# Fitting an antibody to a DUF2187 protein

The target, a DUF2187 domain-containing protein from Oenococcus, presents a site where hydrophobic side chains lie among acids and lysines. A binder has to cover the greasy parts while leaving each nearby charge either a partner or access to water.

Target sequence: MPLKPNELAEQNSRFRVGDVLLAEPYGGLQHPITGQVERIYEHSLLIEITDNQKDDQITVTEMNHRAVVPMDSVEIIKRGPKPKKTETDDDA

Starting antibody Fv: VH: QVQLQESGPGLVKPSETLSLTCTVSGGSISNYDWSWVRQPPGKGLEWIGYIDDEERTNYNPSLKSRLTISVDMSKSQFSLTLSSATAADTAVYYCARLDFYKMALGLAYWGQGTLVTVSS VL: DIVMTQSPLSLPVTPGEPASISCRSSQSVVSSKNFIYLAWYLQKPGQSPQLLIYLASLQVSGVPDRFSGSGSGTDFTLKISRVEAEDVGVYYCMQYLQLPLTFGQGTRLEIK

The predicted pose of the binder on its target:
Amino acid sequence: MPLKPNELAEQNSRFRVGDVLLAEPYGGLQHPITGQVERIYEHSLLIEITDNQKDDQITVTEMNHRAVVPMDSVEIIKRGPKPKKTETDDDA
Amino acid sequence: QVQLQESGPGLVKPSETLSLTCTVSGGSISNYDWSWVRQPPGKGLEWIGYIDDEERTNYNPSLKSRLTISVDMSKSQFSLTLSSATAADTAVYYCARLDFYKMALGLAYWGQGTLVTVSS
Amino acid sequence: DIVMTQSPLSLPVTPGEPASISCRSSQSVVSSKNFIYLAWYLQKPGQSPQLLIYLASLQVSGVPDRFSGSGSGTDFTLKISRVEAEDVGVYYCMQYLQLPLTFGQGTRLEIK
């Protein structure tokens, strides 16, 4: 995950709903995909597939644009929104 | 589809400030990172810097001391200033959208480029 | 800074024949999760650069299948299986693993 120091540090943090990630090919997929985290399980993530290579289009349609991917096969490229709490905002 | 267009003076005198604006249309300026790249005539590409959706900037260290990138969300524009211009700053300047968070494309959408000449 | 070095710098090709362009990085452009942050661009005469390949091997939508990228670590290759006249221009590799973003010096592809 290039280019933003805080995003590099966050590669080692827990996943959030809304995280956008790259995932290695899984199941019948031939190429890496891009997806957004919908649910977090113990060792895996449910993602909505938001980008895929042409060769995988039939497979992605058959998967209903959803995949369950192992946590160790993904790279976060954008963090989802922070959970709301009573603390200060982080907007600059 | 998103379109980017550079604008600004094509001629800048040495020691003065080079100033350019990129106007973004056909898409949102928020939630994206916005970059400048330059290309001296007949030479290769040099990344200048970007501004992100939190208005944080990251600059090429080679230019950092003279460089400011800013964004005006209300006008869907982002801008470049490079102070103390020299002949070495003569280049075609491109604005480009930096895509990390949808598909990790890098610099996927580019403007047409504008030549800026630094000359007496 | 990660230095990107391309070879050859000039590549004359007969139409219909394959072409191969090499890019070497001064350090790895592979993330700890094995994603390869390397892109290839074509700048046709008088035009802005256009993205062809990202993440070393993935094609951008609309890019002809004759373009393919491969490699890992520090050594990368762009291949054109059959060069067409419209492929003329300067090809650049770029790493986007870390800042500053850095480009190779370019490979000029020309028709013999």

Every structure and outcome here is computed, not measured. Antibody residues carry the prefix VH or VL and are numbered sequentially along each chain. Each step tests a substitution against the working design, the best one so far.

## Step 1: VH F100L

Q: Is VH F100L, in CDR-H3, tolerated without loss of affinity?

A: No, predicted affinity falls, and phenylalanine stays. Its ring rests against target L3, whereas the leucine variant cannot be placed reliably on the target, leaving the cause uncertain.

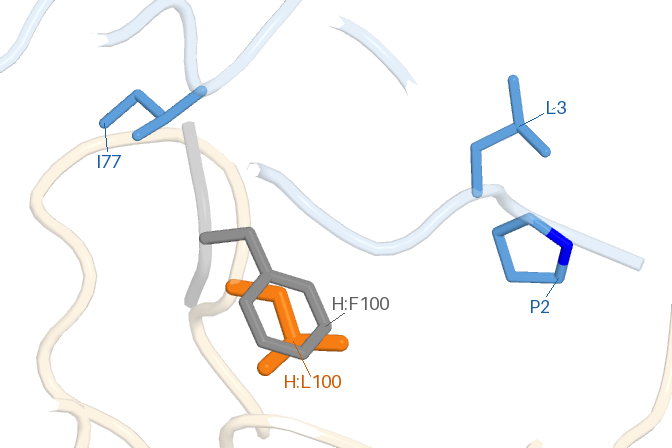
VH F100L, with the old side chain in gray, the new one in orange, and target P2, L3 and I77 in blue. Only one of the repeated predictions is pictured each time, with dashes for its possible hydrogen bonds; only those that persist from model to model count as bonds in the text.

## Step 2: VH A104V

Q: A colleague thinks VH A104V, in CDR-H3, weakens binding. Is that so?

A: No, predicted binding is comparable, and the working design is unchanged. Alanine grazes target L22 and I77, while valine grazes target T34 and I77. Elsewhere, VL F35 loses touch with target V74. The added carbons seem to find little to grip.

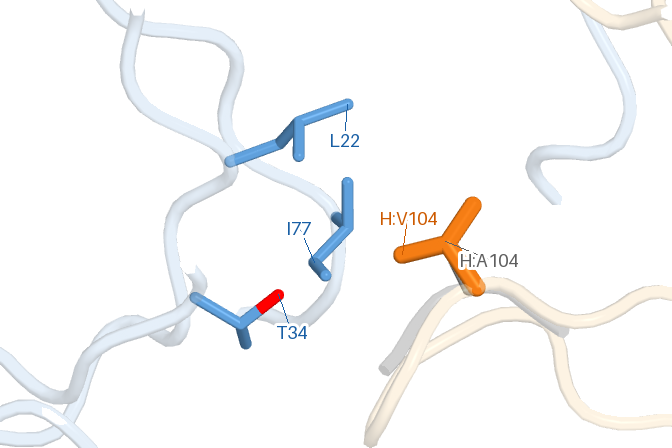
VH A104V beside target L22, T34 and I77.

## Step 3: VL Y37Q

Q: What is the likely effect of VL Y37Q, in CDR-L1?

A: A loss in binding is predicted, so tyrosine stays. It lies against target P2 and E75 and hydrogen-bonds to the latter. With glutamine, no dependable binding arrangement emerges. An amide can also donate a hydrogen bond, but probably lacks the reach and broad surface of the phenol.

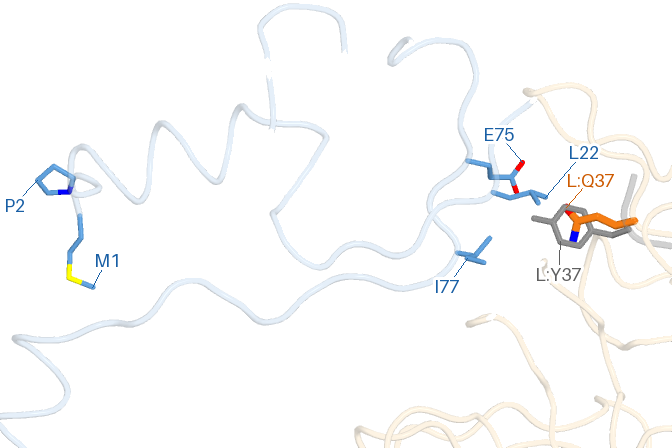
VL Y37Q with target M1, P2, L22, E75 and I77.

## Step 4: VL F35V

Q: Can CDR-L1 accept VL F35V without losing affinity?

A: No, predicted affinity drops sharply, and the substitution is set aside. Phenylalanine spreads across target L22, A23, E24, V74 and E75, while the valine variant has no trustworthy placement. A short, branched side chain presumably cannot span this patch.

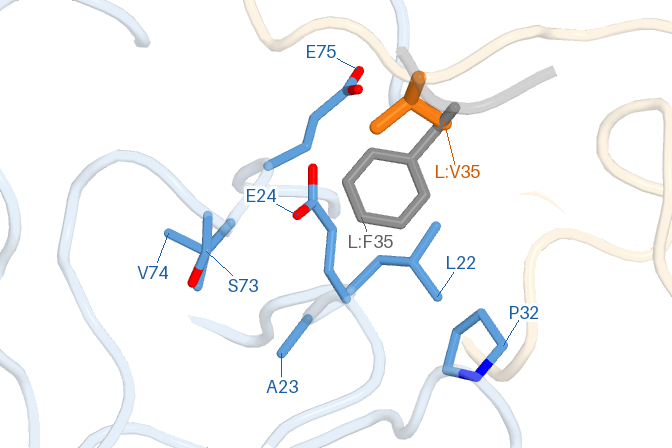
VL F35V among target residues including L22, A23, E24, V74 and E75.

## Step 5: VL F35Q

Q: Does VL F35Q bind more poorly than the working design, as a colleague suspects?

A: Yes, modelled binding is far weaker, and phenylalanine again stays. Glutamine is longer than valine, but flexible and polar, and this complex is also left uncertain. Together, the two results suggest that the patch around target L22 prefers a broad, nonpolar face.

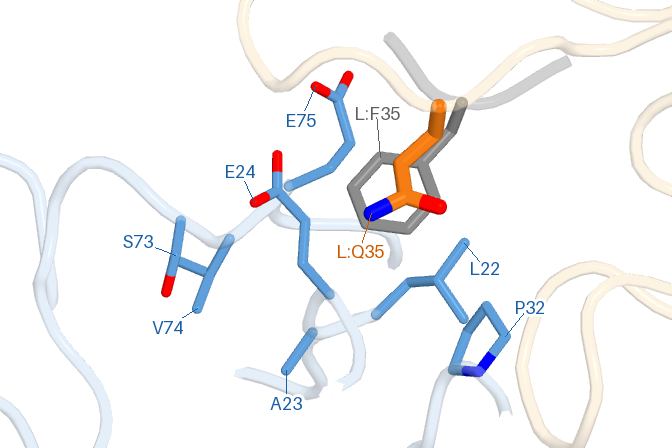
VL F35Q among target residues including L22, A23, E24, V74 and E75.

## Step 6: VH F100D

Q: What is VH F100D, in CDR-H3, likely to do?

A: It brings a predicted gain in binding and enters the working design. The ring's contact with target L3 disappears, aspartate finds no stable partner, and the antibody shifts on the target. VH R56 now meets target N6 and forms a salt bridge with target E10. Less favorably, VH E54 approaches that same acid and VL F35 leaves target V74.

Since leucine fares worse here, simply removing the ring is not enough. The benefit may come from the new orientation that accompanies aspartate.

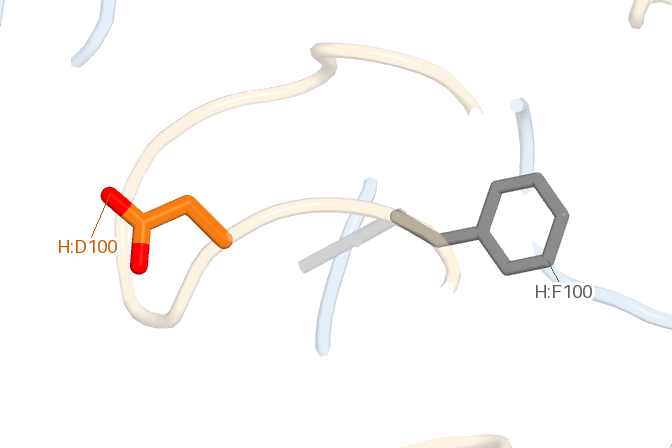
VH F100D, with the old binder laid onto the new pose and no target residue close enough to draw.

## Step 7: VL L55Y

Q: Is affinity preserved with VL L55Y, in CDR-L2?

A: No, the computed loss is large, so leucine remains. It makes a hydrophobic contact with target L22, whereas the tyrosine variant settles into no clear position. The longer, rigid ring probably crowds this spot.

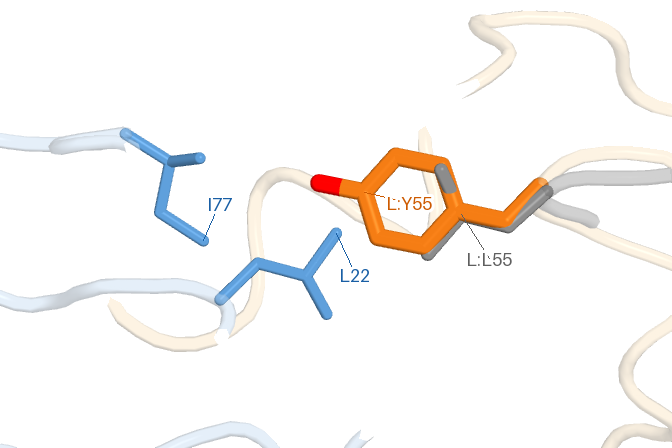
VL L55Y beside target L22 and I77.

## Step 8: VH Y50I

Q: A colleague expects poorer binding from VH Y50I, in CDR-H2. Do you agree?

A: No, modelled binding is similar, and tyrosine is retained. It leans on target K4, while isoleucine makes no lasting contact. VL L99 picks up contact with that lysine, which may compensate, although VH R56 parts from target N6.

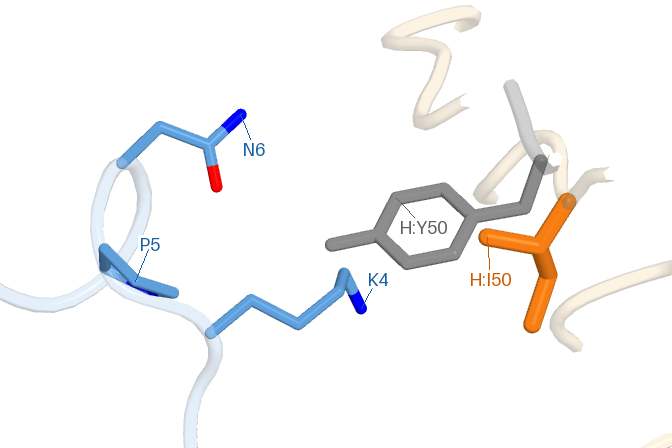
VH Y50I near target K4, P5 and N6.

## Step 9: VH R56M

Q: What effect should we expect from VH R56M, in CDR-H2?

A: No real change is predicted, and arginine stays. Methionine gives up both the contact with target N6 and the salt bridge to target E10, while VH D52 gains a salt bridge to target K4. One ion pair may offset the other, or the original may contribute little.

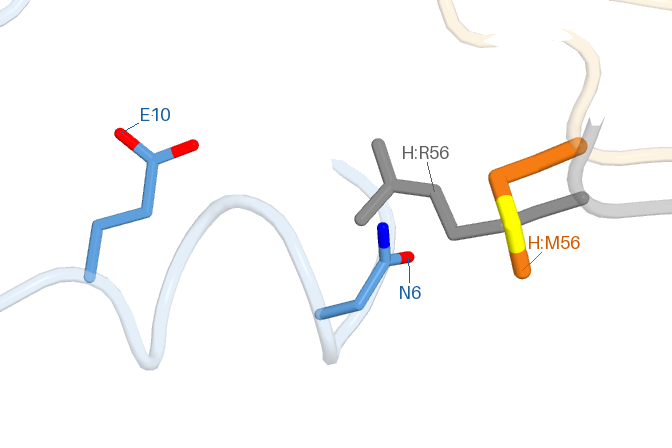
VH R56M near target N6 and E10.

## Step 10: VL S31D

Q: Is VL S31D, in CDR-L1, tolerated without loss of affinity?

A: No, predicted affinity falls steeply, so serine is kept. Its hydroxyl hydrogen-bonds to target E75, while the aspartate variant cannot be positioned with confidence. Replacing a donor with a negative charge beside a glutamate plausibly turns attraction into repulsion.

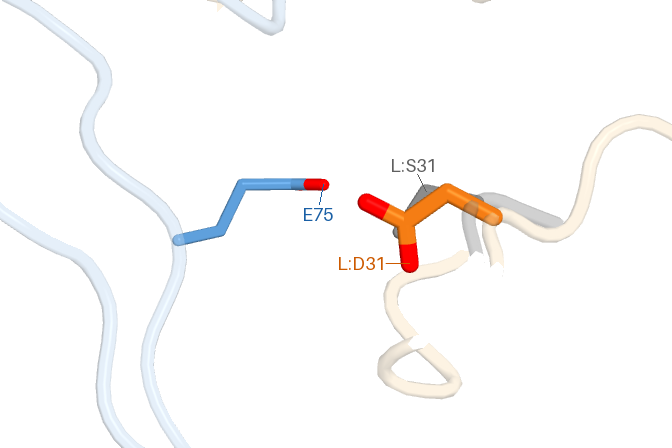
VL S31D beside target E75, with the variant laid onto the earlier design's pose.

## Step 11: VH L98V

Q: Is a colleague correct that VH L98V, in CDR-H3, binds less well?

A: No, computed binding is about the same, and leucine stays. It sits against target M1 and K4, whereas the shorter valine only brushes the lysine. VH D99 also loses a hydrogen bond to the target M1 backbone, and VH A104 loses contact with target I77. The contacts do not explain why these losses cost so little.

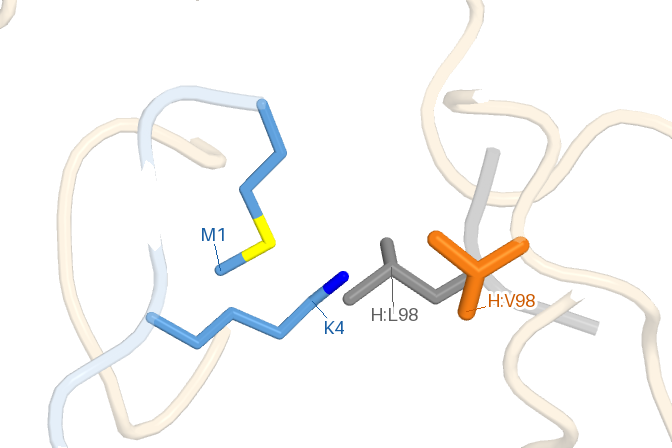
VH L98V beside target M1 and K4.

## Step 12: VL S31R

Q: How is VL S31R likely to affect binding?

A: Binding is predicted to weaken, and serine remains. Arginine lies against target E75 without serine's hydrogen bond. VL S32 gains hydrogen bonds to that glutamate and VH M103 reaches target T34. VH E54 moves clear of target E10, but VH R56 loses target N6 and E10. Given the aspartate result, a small neutral donor seems to fit better than either charge.

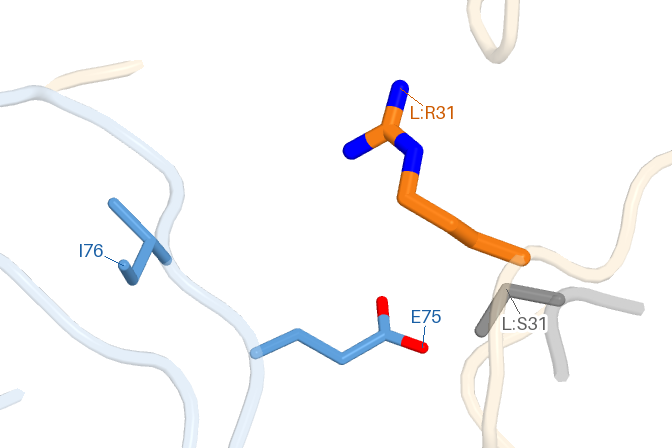
VL S31R beside target E75 and I76.

## Step 13: VH M103R

Q: Does CDR-H3 tolerate VH M103R without losing affinity?

A: Yes, predicted affinity even improves, and arginine joins the working design. Both side chains rest against target D51. A positive charge near this acid may help, but no salt bridge appears, so the contacts leave the gain unexplained.

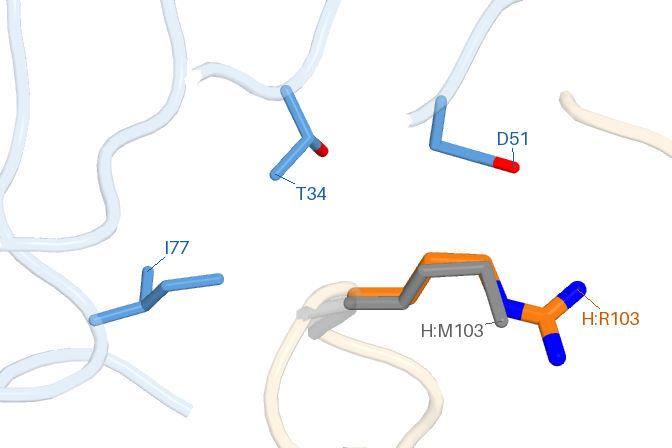
VH M103R with target T34, D51 and I77.

## Step 14: VH R103S

Q: A colleague thinks VH R103S binds more poorly than the working design. What is your opinion?

A: It is predicted to bind more strongly, so serine is carried forward. Like arginine, it touches target D51. VH D100 now meets target K78 and framework residue VL Y54 hydrogen-bonds to target Q53, while VH D99 loses its bond to the target M1 backbone and VH A104 leaves target I77. Positive charge appears unnecessary here, and a small side chain may let the neighbors settle better.

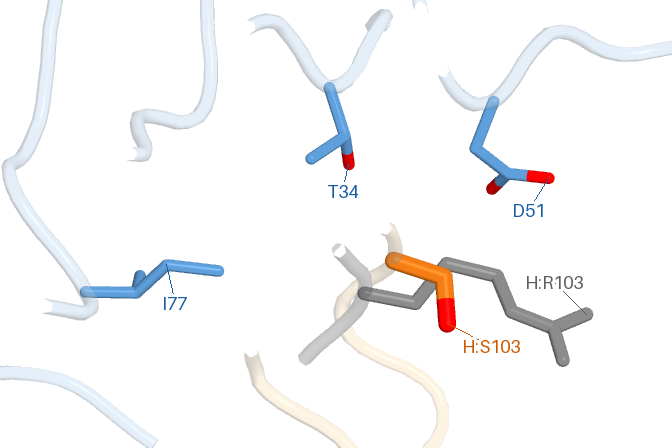
VH R103S with target T34, D51 and I77.

## Step 15: VH S103T

Q: What is the likely effect of VH S103T?

A: A large loss in binding is predicted, so serine stays. Threonine still touches target D51, but VH D100 separates from target K78. Unlike methionine, arginine and serine, threonine branches next to the backbone, which may disturb the loop. The contact change alone hardly accounts for so large a drop.

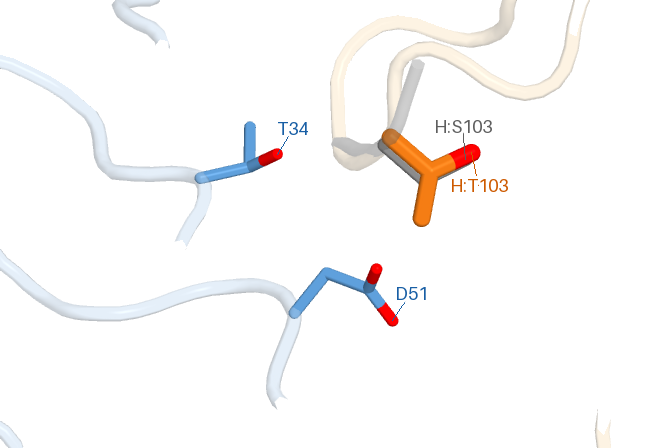
VH S103T beside target T34 and D51.

## Step 16: VL L58I

Q: Can VL L58I, in CDR-L2, be made without sacrificing affinity?

A: No, modelled affinity is much lower, and leucine is kept. Both isomers contact target P32 and Q53, but with isoleucine, VL Y54 and the VL Q59 backbone lose their hydrogen bonds to target Q53. Moving the branch probably nudges these polar partners out of alignment.

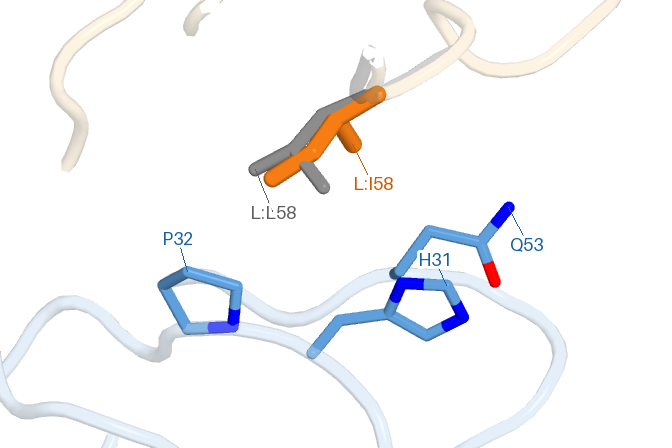
VL L58I with target H31, P32 and Q53.

## Step 17: VL L55I

Q: Is it true, as a colleague believes, that VL L55I weakens binding?

A: No, predicted binding is comparable, and leucine remains. Isoleucine preserves the contact with target L22. The VH N31 backbone gains a hydrogen bond to target K78 and VL F35 regains target V74, without a net benefit. Set beside the tyrosine result, this suggests a position suited to a medium-sized aliphatic side chain.

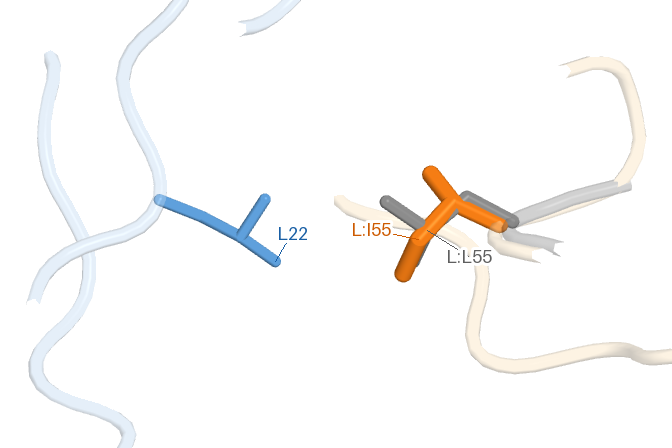
VL L55I beside target L22.

## The final design: VH F100D + VH M103S

The best design overall carries VH F100D + VH M103S, the latter reached by way of arginine. Its predicted binding is far better than that of the start, and its interface is modelled with confidence.

Final sequence: VH: QVQLQESGPGLVKPSETLSLTCTVSGGSISNYDWSWVRQPPGKGLEWIGYIDDEERTNYNPSLKSRLTISVDMSKSQFSLTLSSATAADTAVYYCARLDDYKSALGLAYWGQGTLVTVSS VL: DIVMTQSPLSLPVTPGEPASISCRSSQSVVSSKNFIYLAWYLQKPGQSPQLLIYLASLQVSGVPDRFSGSGSGTDFTLKISRVEAEDVGVYYCMQYLQLPLTFGQGTRLEIK

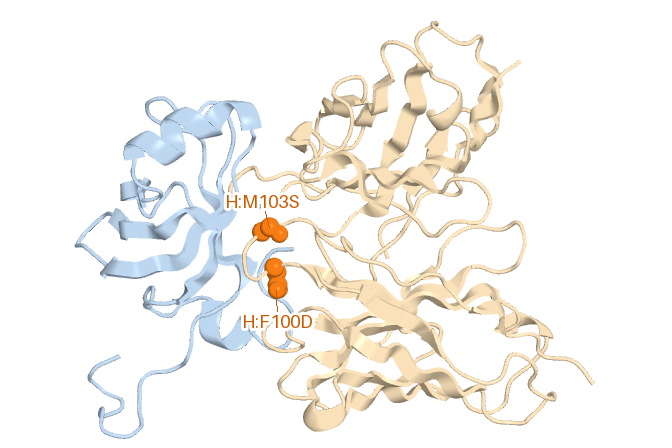
The whole final complex, with the target in pale blue, the binder in pale orange, and side chains that differ from the start as orange spheres.

## What this target wants from a binder

The predictions favor a VL surface that combines close packing with neutral hydrogen-bonding groups. Aromatic VL F35 and VL Y37 cover the region around target L22 and E75, and the hydroxyls of VL S31 and VL Y37 engage that glutamate. VL position 55 suits leucine or isoleucine, while VL position 58 prefers leucine, which preserves the neighboring hydrogen bonds to target Q53.

In VH, they favor aspartate at position 100, which in the final model forms a salt bridge with target K4 and touches target K78, and a small, unbranched serine at position 103 beside target D51. VH positions 50, 56, 98 and 104 are indifferent to the substitutions tried.

The predictions argue against removing the rings at VL positions 35 and 37, placing either charge at VL position 31, or putting a bulky ring at VL position 55. They also disfavor leucine at VH position 100, and branching next to the backbone at VH position 103 or VL position 58, however conservative those substitutions look.